Swaps in a minibinder against a bacterial Rrf2 regulator

The target is a bacterial Rrf2 family transcriptional regulator.

Target sequence: MQIRRETDYAIRCVCYLCGKKDGTVAMVDEISGAMNIPRSFAAKILQKLVRAGIVASHQGAKGGFRIVREPASITLFDVVTVIEGPFALNTCMESSEACGMSAQCMVHPFWFKIRAGVEKLFKELTFDQFIGE

Starting binder: SDKLFSEALKLVKEGYEKFKGNEFMQRVVSAAYALVYIAMMSEKGKIKISKKNRDKLLERAIKMLKSFQEIVEELESS

The predicted pose of the binder on its target:
């Protein structure tokens, strides 16, 4: 089964880091081992999360990664779009004319509505919901 | 509980089969699976999450997966 494992792995990385107290730094090997993520995928994903401003990297002997946003401010949508790119930026995002695939426009309105519904659900889920009280 | 895990995993498997060949929905199902996976790690003692929050996580994954199926079915019938 071909699945987009990067999205799955990214959600795991963010959840793990949000669960650490006071934004404690975690090395790639710690995240990879705890969440059963291949190390090369974890490293690549963490760099993407750094570029997006969700995670910060730290240099040195006690280096690694830590969450830099409040878990309540990080949505599932934020993390998914880091990996997949702009969620609503499919070829039809600007207008129907900007789609450029006229033969597929009848199929696209159906999937456009599904994407919008999924986007709404992803925006409602924040990462504070996974950490302890 | 074992019932929440069984239901969540069943819905994940059904989602992957139903949306076979649809990359977007495969990613959506994988996002829901990540939530189930985190709950499994908590139950195995690898991650410290309370039982209450673990059950909430599973319930949210189940709701998401059922909502995805309902959205598609509603639009396919129109």
């Amino acid at each position: 089964m071909q699945i987009r494992r990067e999205t799955d792995y990214a959600i795991r990385c963010v959840c793990y880091l949000c669960g650490k107290k006071d934004g404690t730094v975690a090395m790639v090997d710690e995240i990879s081992g705890a969440m059963n993520i291949p190390r090369s995928f974890a490293a690549k994903i963490l760099q993407k999360l750094v570029r997006a401003g969700i995670v910060a990297s730290h240099q040195g002997a006690k280096g690694g990664f830590r969450i830099v946003r409040e878990p309540a401010s990080i949505t599932l949508f934020d993390v998914v779009t880091v990996i997949e790119g702009p969620f609503a930026l499919n070829t039809c995002m600007e207008s129907s004319e900007a789609c450029g695939m006229s033969a597929q426009c009848m199929v696209h309105p159906f999937w456009f509505k599904i994407r919008a519904g999924v986007e709404k659900l992803f925006k409602e889920l924040t990462f504070d919901q996974f950490i302890g009280e | 509980s074992d019932k929440l895990f069984s239901e969540a995993l069943k819905l994940v498997k059904e989602g992957y089969e139903k949306f076979k060949g649809n990359e977007f929905m495969q990613r959506v199902v994988s996002a829901a699976y990540a939530l189930v996976y985190i709950a499994m790690m908590s139950e195995k003692g690898k991650i410290k999450i309370s039982k209450k929050n673990r059950d909430k996580l599973l319930e949210r994954a189940i709701k998401m997966l059922k909502s995805f199926q309902e959205i598609v079915e509603e639009l396919e019938s129109s």

All structures and outcomes here are computed rather than measured, with each effect judged by comparing predicted interfaces.

Step 1. Problem: What does L75S, in the binder's third helix, do to the starting design? Solution: The swap is predicted to be harmless, with no real gain, so the start remains the incumbent, the best design so far. Leucine rests against target F110; serine keeps that contact and adds target I114, suggesting that a large side chain is unnecessary here.

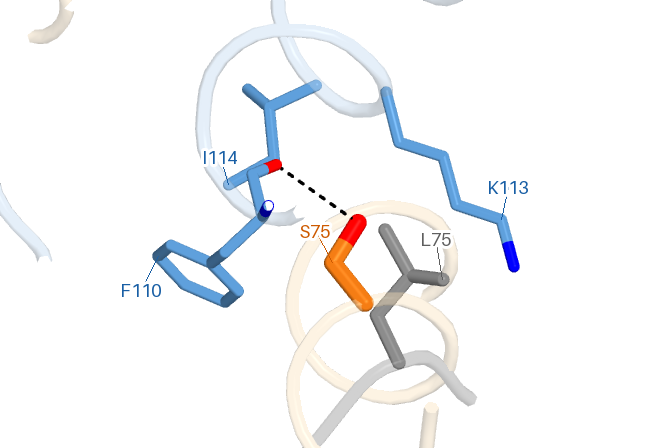
L75S beside target F110, K113 and I114, with the old side chain gray, the new one orange and target residues blue. Dashes in these pictures mark polar contacts in a single prediction; some don't hold up in repeat predictions, and the text doesn't count them.

Step 2. Problem: How does A34T in helix 2 fare? Solution: It is predicted to be neutral, and the incumbent stays. Threonine meets target D8 and I11 just as alanine does. Elsewhere, contacts form with target M1 and I3 while packing against F87 and E84 is lost, possibly an even trade.

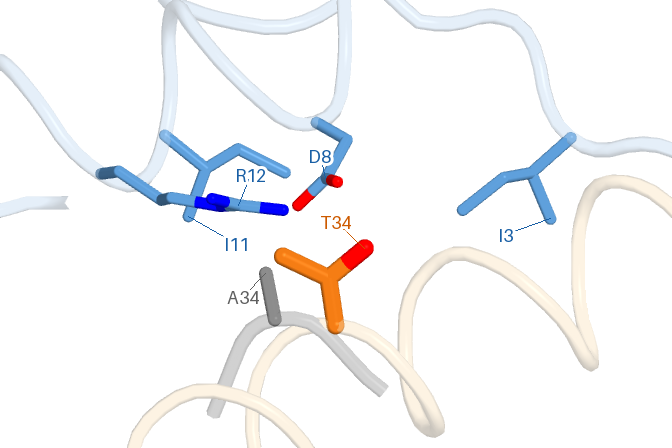
A34T with target I3, D8, I11 and R12.

Step 3. Problem: What follows from Y16R/S30D/Y33L/I49V, spanning helices 1 and 2 and a loop? Solution: The set is predicted to be harmful and is dropped. Binder position 16 has no lasting contact either way, L33 loses tyrosine's light touch on target R12, and V49 sits more firmly on target F130. Binder D30 grazes target R4 and R5, where serine grazed I3, R4 and D8. The binder also shifts, and no single swap can be blamed.

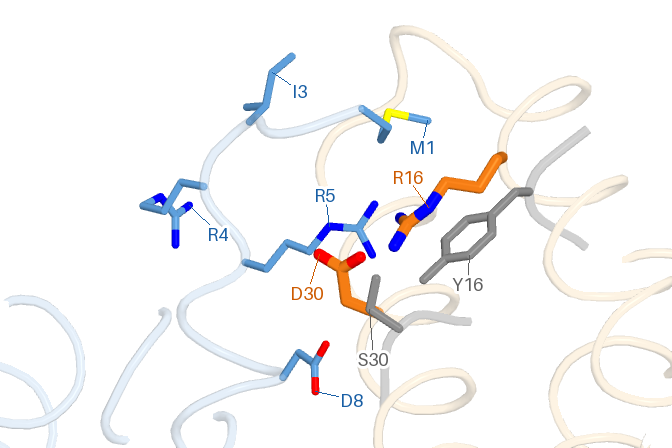
S30D and Y16R with target M1, I3, R4, R5 and D8.

Step 4. Problem: What is the effect of R27Q in helix 2? Solution: The prediction is a harmless swap that leaves the incumbent in place. Arginine's salt bridge to target E84 becomes a hydrogen bond, and binder R60 loses its hydrogen bond to target Q129. The positive charge at position 27 appears dispensable.

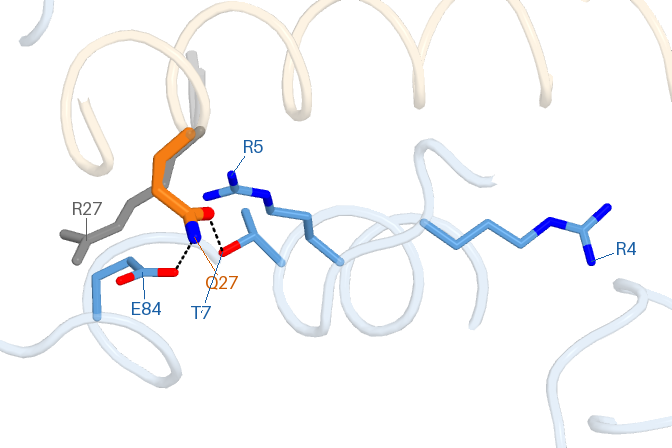
R27Q near target R4, R5, T7 and E84.

Step 5. Problem: How does the loop swap I47M compare? Solution: It is predicted to make little difference and is not kept. Methionine preserves isoleucine's contact with target M35 and also reaches C15, while the hydrogen bond from binder R60 to target Q129 disappears. Either hydrophobic side chain seems to suit this patch.

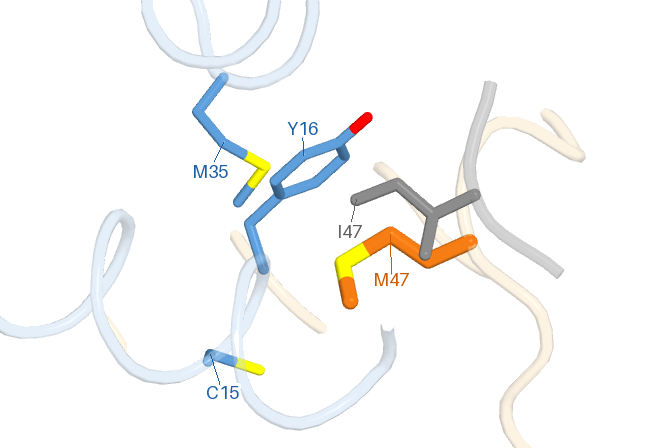
I47M with target C15, Y16 and M35.

Step 6. Problem: What happens with S30A/Y37F/K56R/L75A, across helices 2 and 3? Solution: Together they are predicted to be very helpful, giving a new incumbent. Binder A30 only brushes target R4, while F37 keeps tyrosine's contact with target R12 and adds N36. Binder R56 skims target residues 128 to 132, where lysine had no stable partner, and A75 meets target K113 and I114 as well as F110. Binder N53 also gains a hydrogen bond to the backbone of target G132. Trimming side chains may let the helices settle closer, though the credit belongs to the whole set.

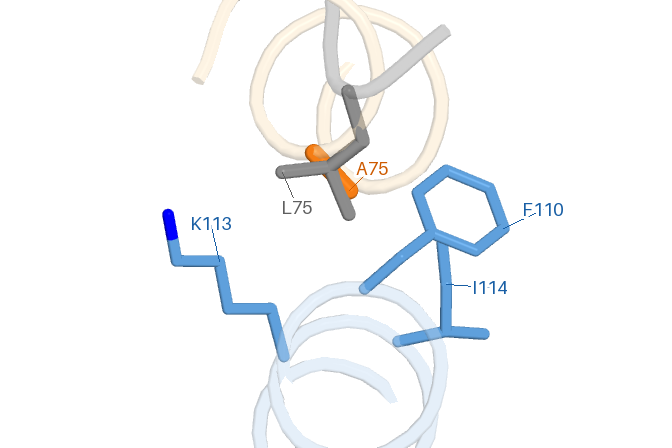
L75A with target F110, K113 and I114.

Step 7. Problem: What does F24A, early in helix 2, do? Solution: This swap is predicted to be very harmful, so phenylalanine stays. Its ring lies against target F87, I114 and V118, whereas alanine reaches only target L89. A methyl group probably leaves much of this hydrophobic patch unfilled.

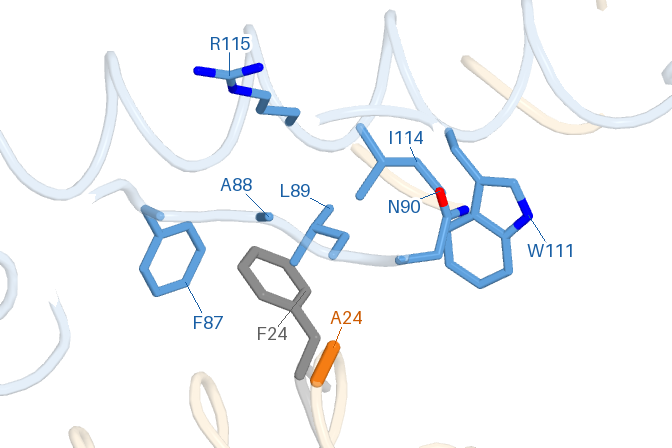
F24A among target F87, A88, L89, N90, W111, I114 and R115.

Step 8. Problem: How does the design respond to M64S in helix 3? Solution: The predicted effect is severely harmful, and the incumbent holds. Methionine nestles against target L76 and L125, while serine merely grazes L121. The binder shifts and loses the hydrogen bond to target G132. A short polar group likely cannot replace a hydrophobic anchor among these leucines.

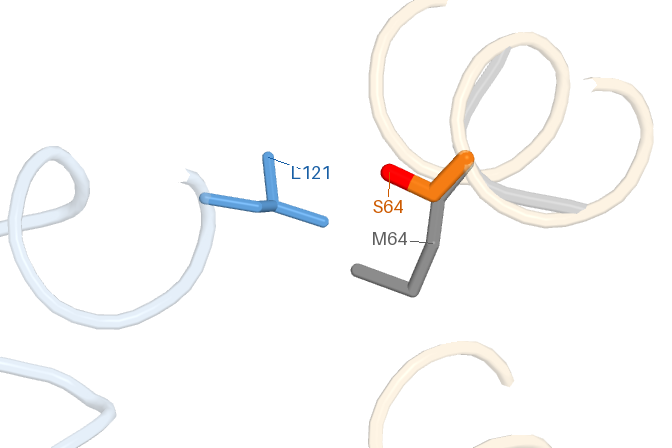
M64S beside target L121, with the old binder laid onto the new pose.

Step 9. Problem: What comes of M41I/L57R/M64Q/E76R in helices 2 and 3? Solution: The combination is predicted to be very harmful and is discarded. In the incumbent, M41 brushes target N36, L57 meets target F130, M64 meets target L76 and L125, and E76 meets target F110. The variant cannot be placed reliably, so its contacts are unknown. Polar groups at the hydrophobic positions 57 and 64 are plausible causes, but neither swap is isolated.

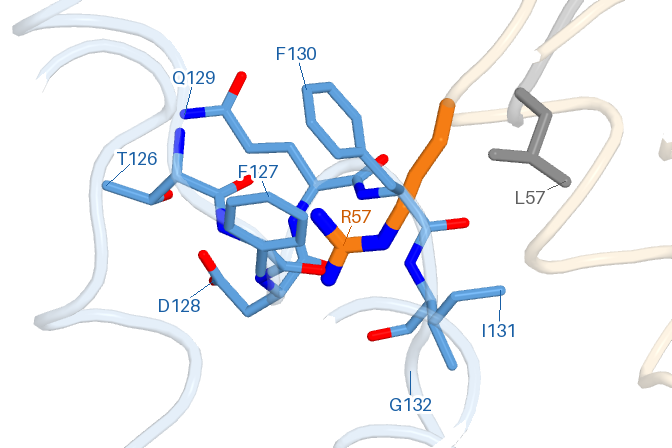
L57R near target Q129, F130 and I131, with the variant laid onto the earlier design's pose.

Step 10. Problem: How does R27T/A34I/L35T/I47F, in helix 2 and the following loop, fare? Solution: It is predicted to be strongly harmful, and none of it is kept. The original residues contact target I3 and E84 (from R27), D8 and I11 (from A34), F130 (from L35) and M35 (from I47). No dependable arrangement emerges afterward. Crowding at binder position 34 or lost hydrophobic surface at 35 could contribute.

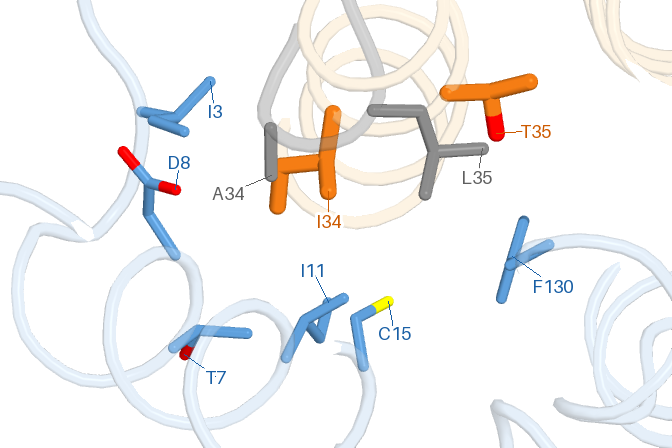
A34I and L35T with target I3, T7, D8, I11, C15 and F130.

Step 11. Problem: What does the charge reversal R27D do in helix 2? Solution: It is predicted to be helpful and enters the incumbent. Arginine pairs with target E84; aspartate instead forms a salt bridge with target R4 and a hydrogen bond to target T7. Binder E23 also pairs with that R4. These gains apparently outweigh placing a negative charge near target E84.

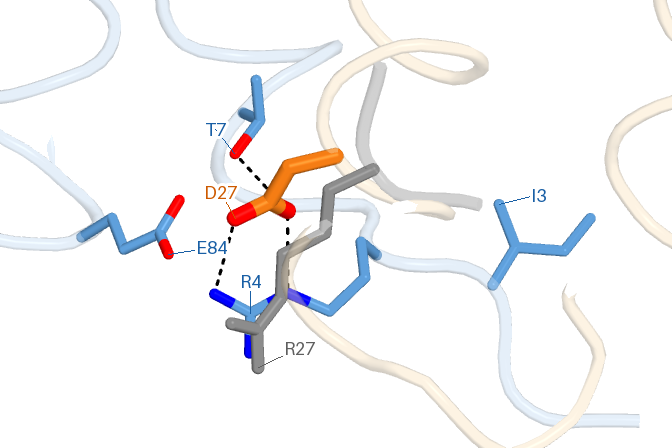
R27D with target I3, R4, T7 and E84.

Step 12. Problem: What is the effect of M64V in helix 3? Solution: Valine is predicted to be harmless but no better, so methionine remains. Firm contact with target L76 and F122 gives way to light contact with L121, F122 and L125, while binder S78 gains target K113. Set beside serine in step 8, this suggests that hydrophobic character matters more here than length.

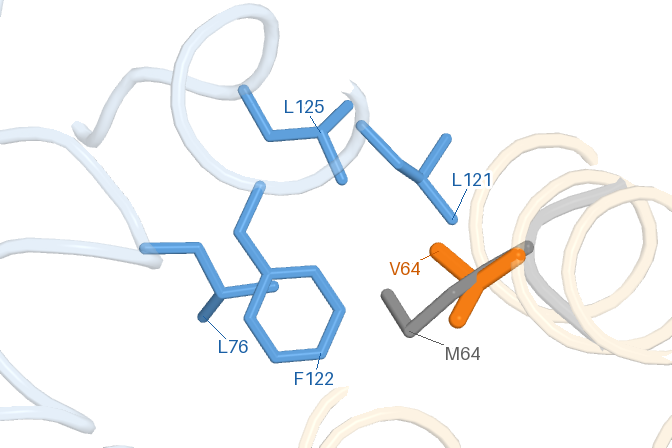
M64V among target L76, L121, F122 and L125.

Step 13. Problem: How does A31L in helix 2 compare? Solution: The predicted effect is neutral, leaving the incumbent unchanged. Leucine retains alanine's contact with target F122 and extends to V80, but binder E23 loses its salt bridge to target R4. There seems to be room for more bulk, without net benefit.

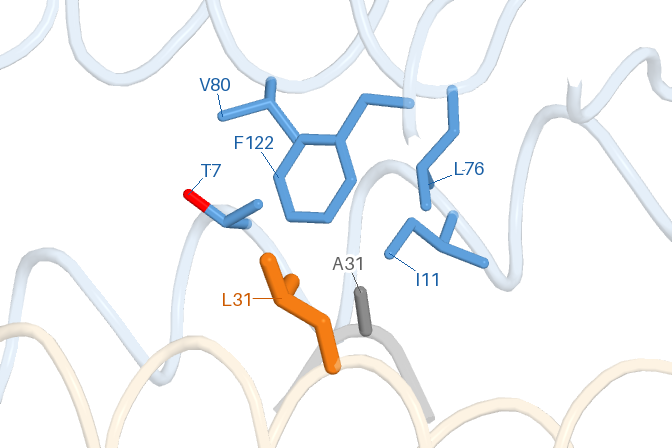
A31L with target T7, I11, L76, V80 and F122.

Step 14. Problem: What results from Y33W/L35M/L57K/A75D in helices 2 and 3? Solution: These swaps are predicted to be very harmful together and are set aside. Beforehand, binder Y33 skims target D8 and R12, binder L35 and L57 press on target F130, and binder A75 meets target F110 and I114. The variant's placement is too uncertain to assign contacts. Charges facing hydrophobic patches from positions 57 and 75 may be responsible.

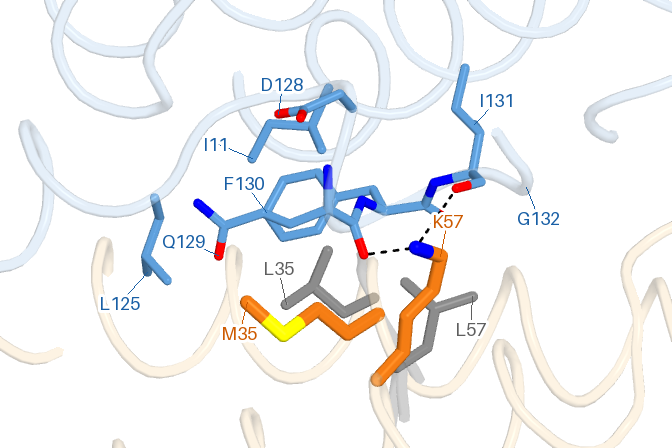
L57K and L35M near target I11, L125, F130 and I131.

Step 15. Problem: What does R60N do in helix 3? Solution: Asparagine is predicted to be helpful and is carried forward. Arginine hydrogen-bonds to target Q129 and lies along Q129 and F130. Asparagine keeps the F130 contact and bonds to the Q129 backbone, which may suit a short amide. Farther away, binder Y16 engages target M1 and Q2, so the benefit may not be wholly local.

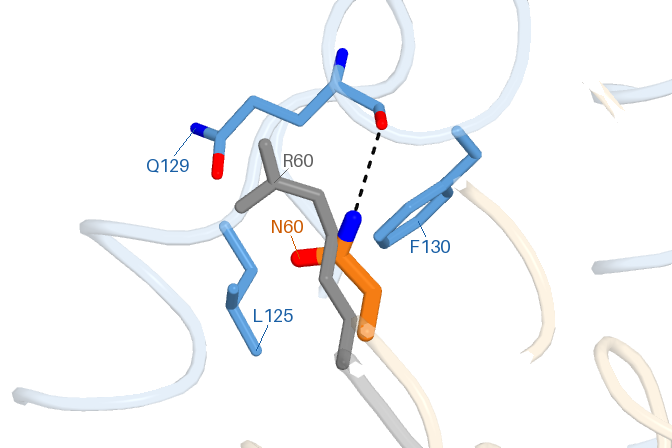
R60N with target L125, Q129 and F130.

Step 16. Problem: How does E23D/F24W/F37M/L57V, in helices 2 and 3, turn out? Solution: The group is predicted to be harmful, and the incumbent stands. Binder D23 keeps the salt bridge to target R4 but not the packing, and W24 trades target L89 and R115 for W111 and I114. Binder M37 loses target N36, and V57 loses target I131. These losses may outweigh new contacts elsewhere, though their effects cannot be separated.

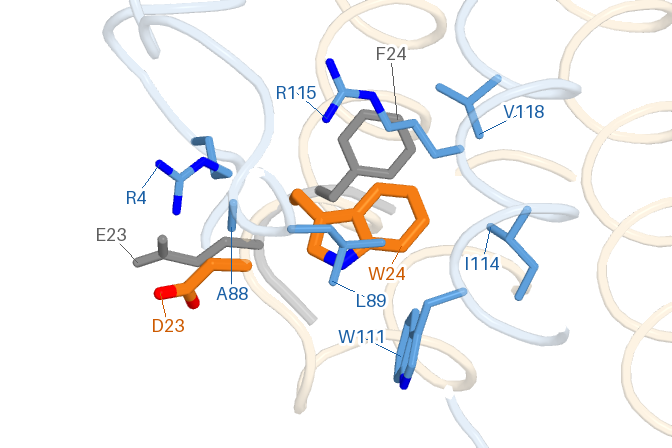
F24W and E23D with target R4, L89, W111, I114, R115 and V118.

Step 17. Problem: What follows from D27I in helix 2? Solution: The swap is predicted to be helpful and joins the incumbent. Aspartate's salt bridge to target R4 and hydrogen bond to T7 are lost, but so is its like-charge approach to target E84. Isoleucine rests against both R4 and E84, while binder Y16 and V29 gain target I3. Because uncharged glutamine brought no gain in step 4, albeit in an earlier design, nonpolar packing probably contributes along with relief of repulsion.

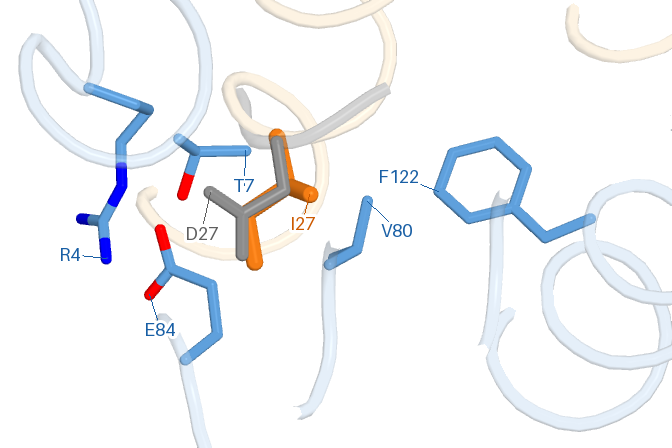
D27I with target R4, T7, V80, E84 and F122.

The best design overall comes from step 17. It carries R27I/S30A/Y37F/K56R/R60N/L75A and is predicted to be far better than the start.

Final binder: SDKLFSEALKLVKEGYEKFKGNEFMQIVVAAAYALVFIAMMSEKGKIKISKKNRDRLLENAIKMLKSFQEIVEEAESS

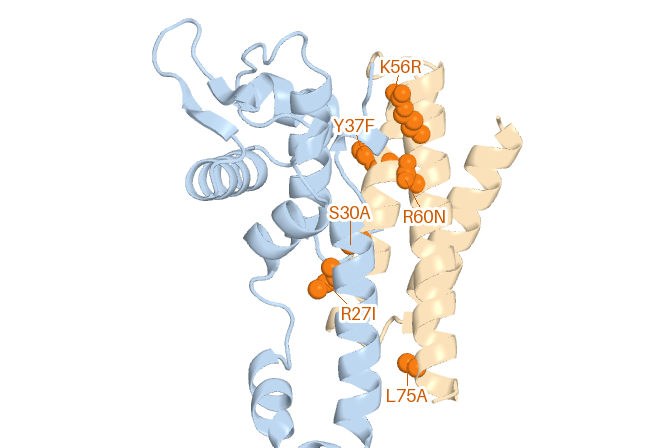
The whole final complex, with the target pale blue, the binder pale orange and side chains that differ from the start as orange spheres.

The predictions favor a binder whose second and third helices present a largely hydrophobic face. The clearest anchors are binder F24, against target F87, I114 and V118, and a nonpolar residue at 64, methionine or valine, near target F122 and L125. Binder L35 and L57 cover target F130, although they are changed only in groups. At binder position 27, isoleucine between target R4 and E84 does best, and at 60, asparagine reaching the target Q129 backbone is preferred to arginine. Binder A30, F37, R56 and A75 are favored as a set.

The predictions disfavor shrinking binder position 24 to alanine or 64 to serine and, less certainly, putting charges at 57 or 75. Larger or longer side chains tried singly at 31, 34 and 47 bring no predicted gain.